# Nanobody variants against adenylosuccinate lyase

Target, adenylosuccinate lyase from Rhodobacterales: MFMRKMAQSTELTHGMAQRLGYDLAEATQRNPEGQAIAFRAAVMRCTQCRQQEDCKQLQACNDRLDQAPDYCRNTWL

Starting nanobody binder, numbered sequentially along the chain: QVQLQESGGGLVQAGGSLRLSCTTSGFTFSIDVISWFRQAPGEEREFVGAILLIVNLTDYADSVKGRFTISRDNAKNTFYLQMNSLKTEDTAVYYCAAFSPTITLSGTPILASYWGQGTQVTVSS

Backbone model:
């Protein structure tokens, strides 16, 4: 179901950025149009990921990450 | 001004076909998903189908699979819902909607949504 996949991809993209220590509010305030484009693109790449459930579990178990998992399609911000 | 406009609704006999159109305008960003929804009187709005535009991948509600098809024109601002083998149960107001994820100034993700005003489809026996 695309709509459910879109919602999960948005959540996982946002959650990964937070765990990697990226300040999305500050980045967006510095460049609102550019960051909206980048975030949308990151979410669209995440919709094509085959391991979203692994990503979800990784995020549930970790408040911080030093790097994204090898299967992540994003080049993290 | 962002707008979606449905057209092509009308009265059709059961077993017949109808093609709805959704024309998009005023978007300053790429639309990611176009969806069709429908709402019969006294009922909640029901998902019909969607197309993920980056790869043209479609998905449909079970009630319409094999009968309805979503497509887009070459100009990429008009989307179609081809409805075949129509049943009286398909009678509803049909809406197109556009969806795109974005991030707010507070760093909060949202799924921006934009809706048309709807077009009536009536299937008679």
């Amino acid at each position: 179901m695309f709509m459910r996949k879109m919602a999960q991809s948005t959540e996982l993209t946002h959650g990964m950025a937070q765990r990697l220590g990226y300040d999305l509010a500050e980045a967006t305030q510095r460049n609102p149009e550019g960051q909206a484009i980048a975030f949308r693109a990151a979410v669209m790449r995440c919709t094509q990921c085959r391991q979203q459930e692994d990503c979800k579990q990784l995020q549930a178990c970790n408040d911080r990450l030093d790097q994204a998992p090898d299967y992540c399609r994003n080049t993290w911000l | 001004q962002v707008q979606l406009q449905e057209s092509g609704g009308g009265l059709v006999q059961a077993g017949g076909s109808l093609r709805l159109s959704c024309t998009t305008s005023g978007f300053t960003f790429s639309i990611d998903v176009i969806s069709w929804f429908r709402q019969a009187p006294g009922e909640e709005r029901e998902f019909v189908g969607a197309i993920l535009l980056i790869v043209n991948l479609t998905d449909y509600a079970d009630s319409v699979k094999g009968r309805f098809t979503i497509s887009r024109d070459n100009a990429k601002n008009t989307f179609y819902l081809q409805m075949n083998s129509l049943k009286t149960e398909d009678t509803a107001v049909y809406y197109c909607a556009a969806f795109s994820p974005t991030i707010t100034l507070s760093g909060t993700p949202i799924l921006a949504s934009y809706w048309g005003q709807g077009t009536q489809v009536t299937v008679s026996s």

All structures and binding effects described here were computed, and none was measured in an experiment.

## Design 1: T102S and I103L

Editing the binder's CDR3 loop with T102S and I103L was predicted to be harmful. Position 102 remained peripheral. I103 had rested against target Q35 and F39, whereas leucine kept only F39, and binder L105 lost target T28. Isoleucine's branching may have fitted better, though neither edit was tested alone.

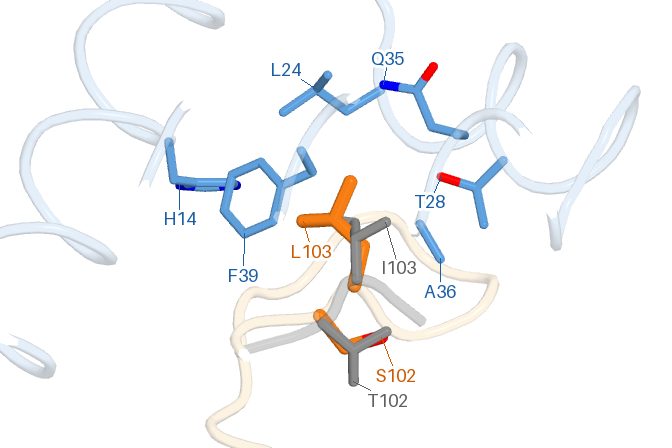
I103L and T102S near target Q35, A36 and F39, with old side chains gray, new ones orange and target residues blue. Throughout, dashed lines are the polar contacts of just the one model drawn; the description keeps to bonds found in a majority of the models.

## Design 2: L105I and L111R

L105I with L111R was predicted to be very harmful. Binder L105 had lain against target T28, Q29 and P32, and L111 against target M6. The variant could not be placed reliably, so its contacts were unknown. A charged arginine beside nonpolar methionine was one possible cause.

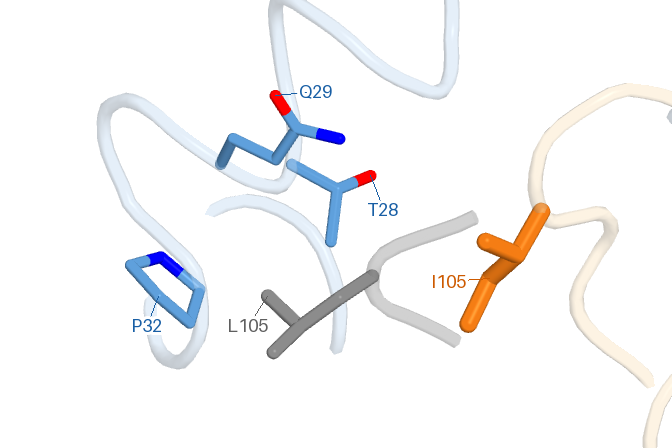
L105I laid onto the earlier pose, beside target T28, Q29 and P32.

## Design 3: T104N and L105N

Two asparagines, T104N and L105N, were predicted to be harmful. Position 104 still only grazed target T28. N105 preserved the backbone hydrogen bond to target Q29 but lost leucine's packing, suggesting that this patch needed a nonpolar side chain as well.

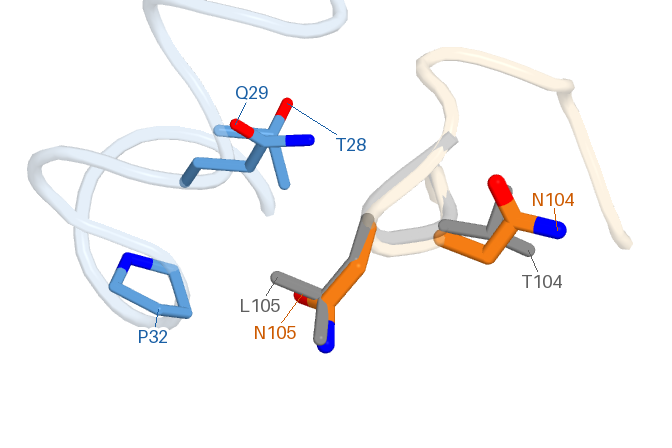
L105N and T104N near target T28, Q29 and P32.

## Design 4: L57S and F99D

The pairing of L57S and F99D was predicted to be harmful. Position 57 stayed marginal to target F2. Binder F99 had pressed against target M3, which aspartate scarcely reached. A short, charged group was probably a poor partner for that methionine.

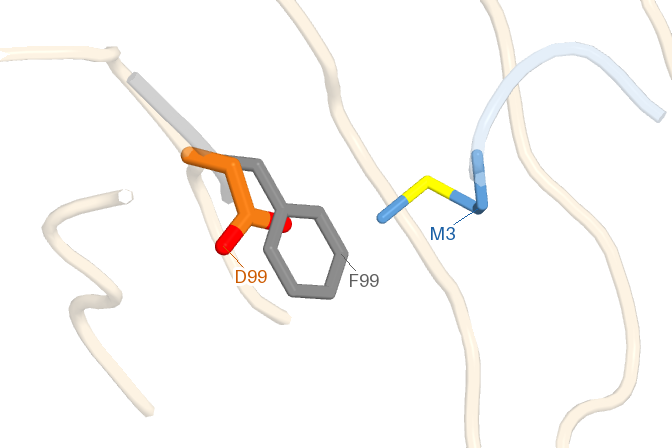
F99D beside target M3.

## Design 5: D32F and S106Y

D32F and S106Y were predicted to be harmless but brought no gain, so the start remained the running best. In CDR1, phenylalanine gave up D32's salt bridge to target R40, kept target M44 and added M6 and V43. Hydrophobic contact may have offset the lost charge pair. Position 106 only skimmed target A25 in either form.

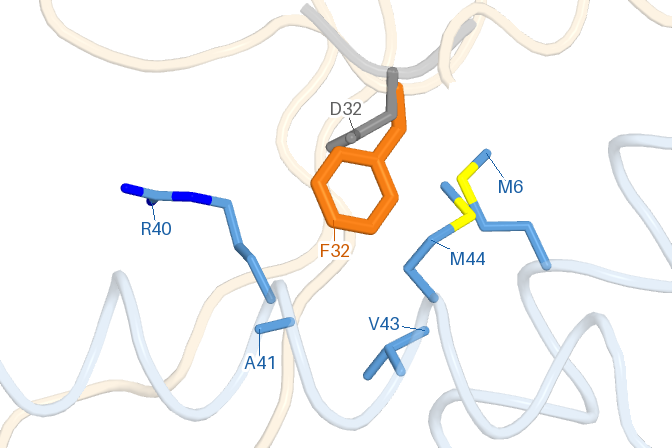
D32F among target M6, R40, V43 and M44.

## Design 6: L52Y and F99W

Together, L52Y and F99W were predicted to be helpful, and this design became the running best. In CDR2, tyrosine kept target F2 and reached T47, while tryptophan at 99 added target F2 to its M3 contact. The larger rings plausibly covered this surface more fully, although the credit could not be divided.

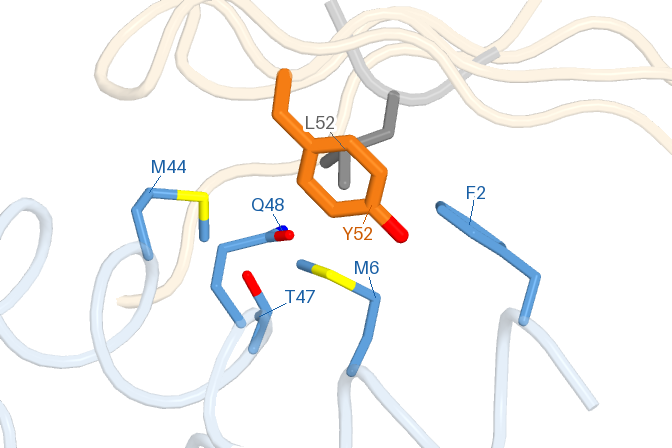
L52Y near target F2, M44 and T47.

## Design 7: F29L and T102V

Adding F29L and T102V was predicted to be helpful, and both were carried forward. Position 29 lost a faint contact with target R40, and V102 merely brushed target F39. Neighboring binder P101 gained contact with F39, but the edited residues' own contacts did not explain the improvement.

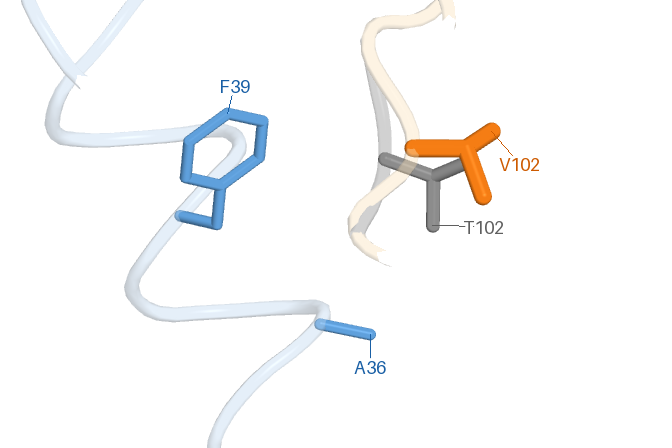
T102V beside target A36 and F39.

## Design 8: W99F and P109A

W99F with P109A was predicted to be neutral, leaving the running best unchanged. Phenylalanine still met target F2 and M3, and alanine still met target H14 and F39. Both positions apparently tolerated a smaller nonpolar residue that kept the same partners.

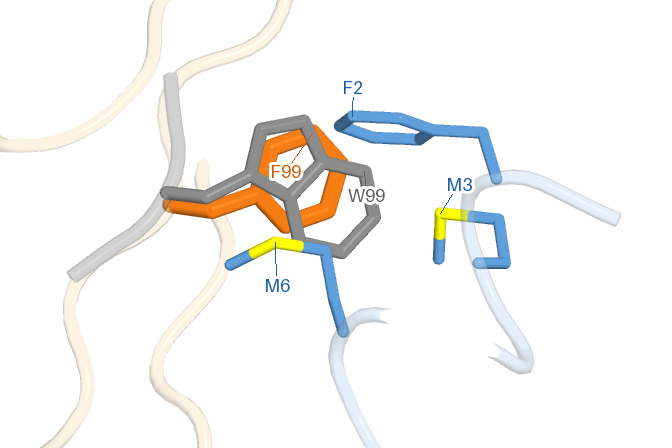
W99F beside target F2, M3 and M6.

## Design 9: P101I and I110S

P101I and I110S were predicted to be harmful. Isoleucine kept proline's contacts with target F39, V43 and M44 and added R40, while position 110 lost its light touch on target T10. Binder L111 also lost target A7. These mixed changes gave no clear explanation.

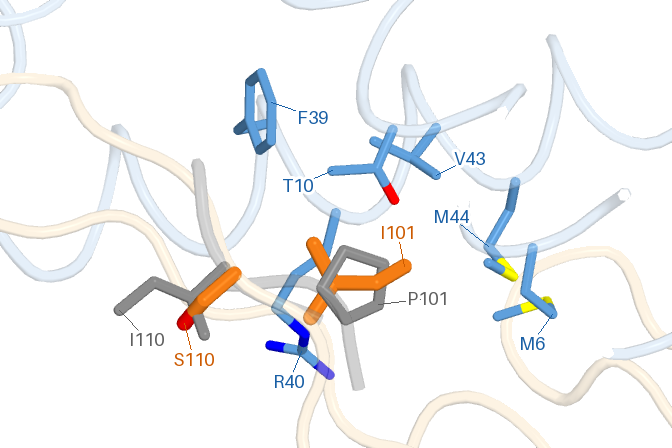
P101I and I110S with target T10, F39, R40, V43 and M44.

## Design 10: G107A and L111Y

Combining G107A with L111Y was predicted to be strongly harmful. The backbone hydrogen bond from G107 to target H14 disappeared, and tyrosine kept target M6 but lost A7. The whole binder shifted, bringing its K65 near the similarly charged target R50. Either larger residue might have unsettled the loop.

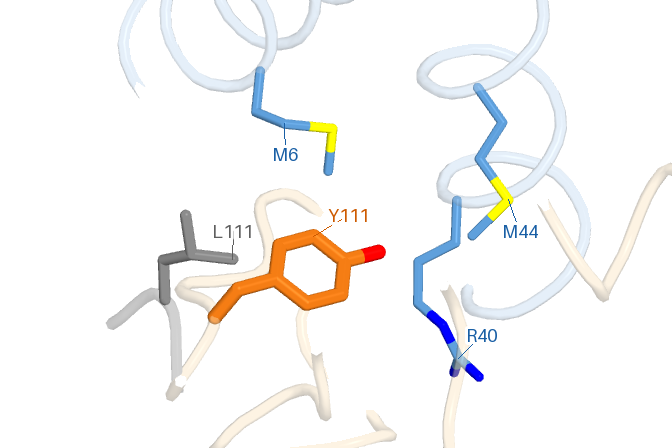
L111Y with target M6, R40 and M44, the old binder laid onto the new pose.

## Design 11: S100I and L105W

S100I and L105W were predicted to be very harmful. I100 made firmer contact with target R40, but binder I54 lost its own. Tryptophan retained target Q29 and P32, including the backbone bond, yet lost T28. Leucine's shape thus seemed to matter beyond its hydrophobicity.

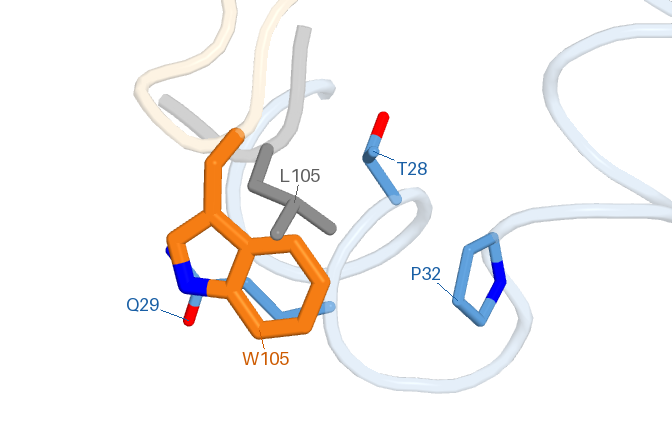
L105W beside target T28, Q29 and P32.

## Design 12: S35V and L105N

The effect of S35V with L105N was predicted to be strongly harmful. Position 35 stayed against target F2. As in design 3, asparagine kept the backbone bond but shed the packing against target T28, Q29 and P32, making the missing leucine the likelier cause.

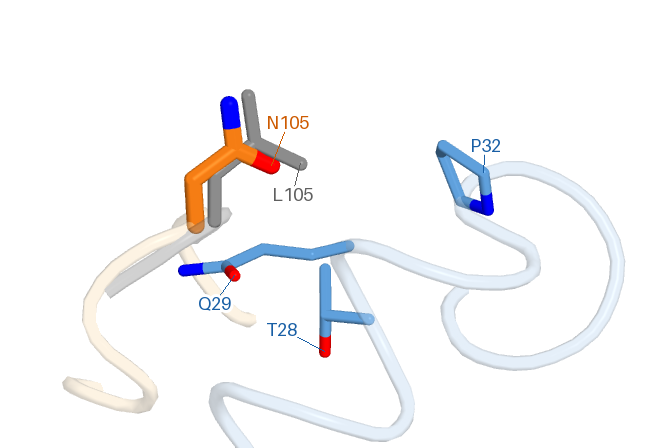
L105N beside target T28, Q29 and P32.

## Design 13: Y52N and I103L

Y52N plus I103L was predicted to be very harmful. Asparagine lost tyrosine's hold on target F2 and T47, and binder S35 and F37 also lost F2. Position 103 kept target L24 and F39. The contacts pointed toward the lost ring, although I103L had also been part of an earlier setback.

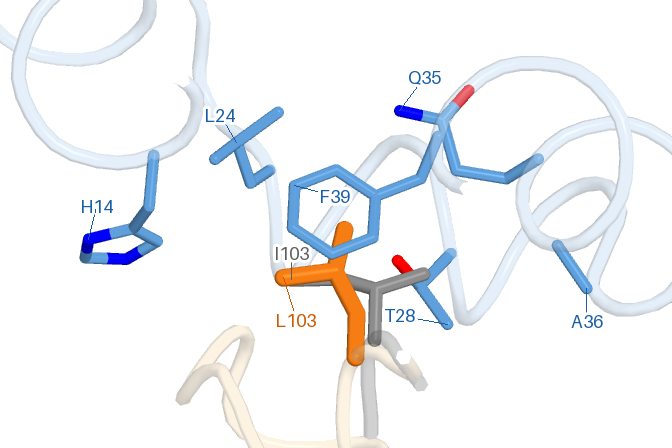
I103L near target L24, Q35 and F39.

## Design 14: V55L and P101V

V55L and P101V were predicted to be helpful and joined the running best. The longer leucine kept target M44 and extended to Q48. Valine at 101 held target F39 and V43 while trading M44 for R40. Binder I103 gained target A36 and P109 gained target T10, although Y52 lost target F2. Longer reach in CDR2 and a better-seated CDR3 may both have contributed.

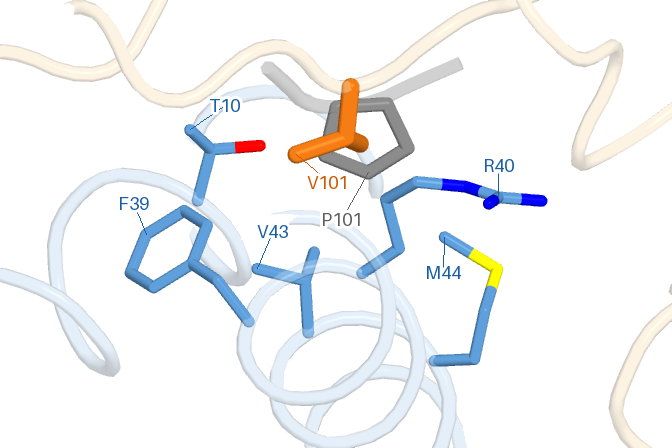
P101V among target F39, R40, V43 and M44.

## Design 15: W99I and G107L

Introducing W99I and G107L was predicted to be strongly harmful. Isoleucine kept target F2 and M3 but missed M6, which tryptophan had reached in the running best. L107 met target A25 and T28, but the backbone bonds from binder 107 to target H14 and from binder 105 to target Q29 vanished. A side chain at 107 probably crowded the loop.

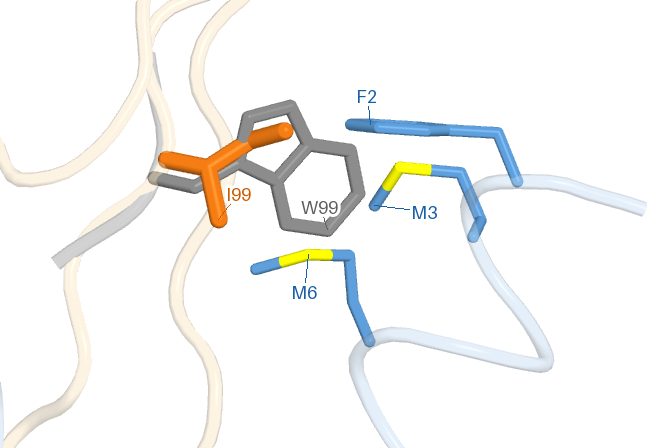
W99I beside target F2, M3 and M6.

## Design 16: P109S and L111N

Two polar edits, P109S and L111N, were predicted to be very harmful. Serine kept target H14 and F39 but lost T10. Asparagine formed a hydrogen bond to target T10 while leaving M6 and A7. The new bond apparently could not make up for the lost nonpolar contacts.

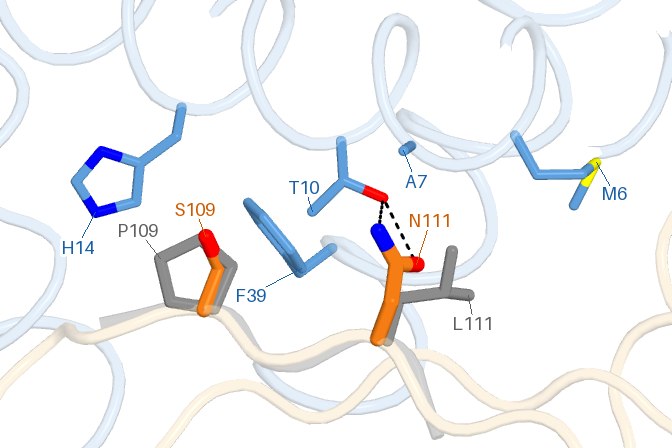
P109S and L111N with target M6, A7, T10, H14 and F39.

## Design 17: S106H and L111G

S106H with L111G was predicted to be strongly harmful. Position 106 stayed at the fringe of target A25. Glycine abandoned leucine's contacts with target M6 and A7, and binder V33 lost M6 too, probably leaving that hydrophobic patch poorly covered.

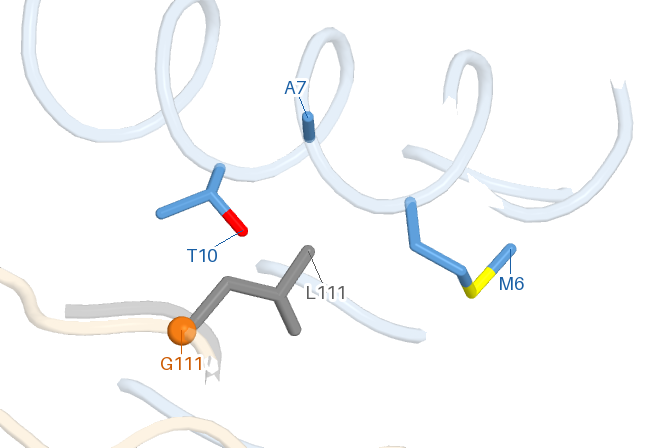
L111G beside target M6, A7 and T10.

## Design 18: I31Y and L111G

I31Y and L111G were predicted to be very harmful. Position 31 lost only a glancing contact with target R40, while glycine again left target M6 and A7. A large setback with two different partner edits implicated L111G, though it was never tested alone.

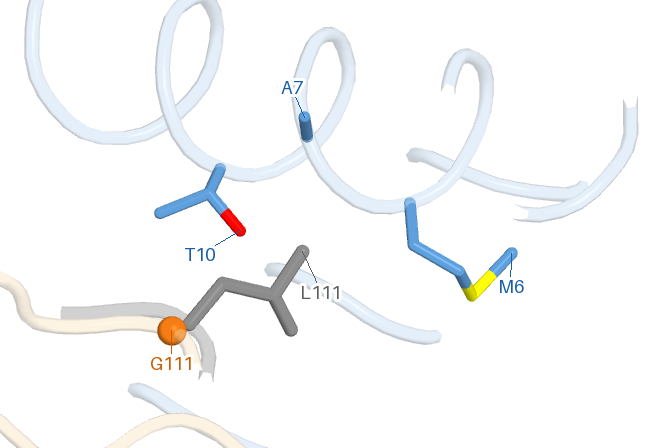
L111G near target M6, A7 and T10.

## The overall best and what the target favored

Design 14 was the overall best, predicted to be far better than the start. It carried F29L, L52Y, V55L, F99W, P101V and T102V.

Final sequence: QVQLQESGGGLVQAGGSLRLSCTTSGFTLSIDVISWFRQAPGEEREFVGAIYLILNLTDYADSVKGRFTISRDNAKNTFYLQMNSLKTEDTAVYYCAAWSVVITLSGTPILASYWGQGTQVTVSS

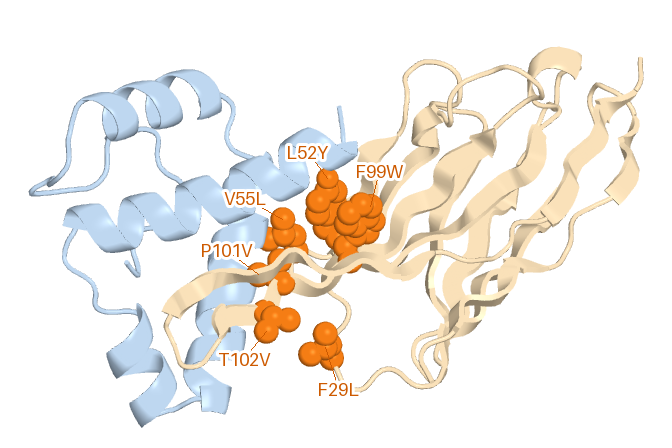
The final complex, with the target pale blue, the binder pale orange and side chains that differ from the start as orange spheres.

The predictions favored a mostly nonpolar CDR3 fitted to the target's helices. The clearest preferences were leucine at binder 105, against target T28, Q29 and P32, and leucine at 111, against target M6 and A7. Glycine at 107 preserved the backbone bond to target H14. Around target F39, the favored binder residues were V101, I103 and a compact proline or alanine at 109.

The predictions also favored an aromatic ring at binder 99 over target F2 and M3, tyrosine at 52 near target T47, and leucine at 55 toward target M44 and Q48. Binder 32 accepted either aspartate, paired with target R40, or nonpolar phenylalanine.

Because edits came in pairs, these preferences remained inferences. On that footing, the predictions favored avoiding small polar or charged residues at binder 52, 99, 105 and 111, any side chain at 107, and any change in size or shape of the leucines at 105 and 111.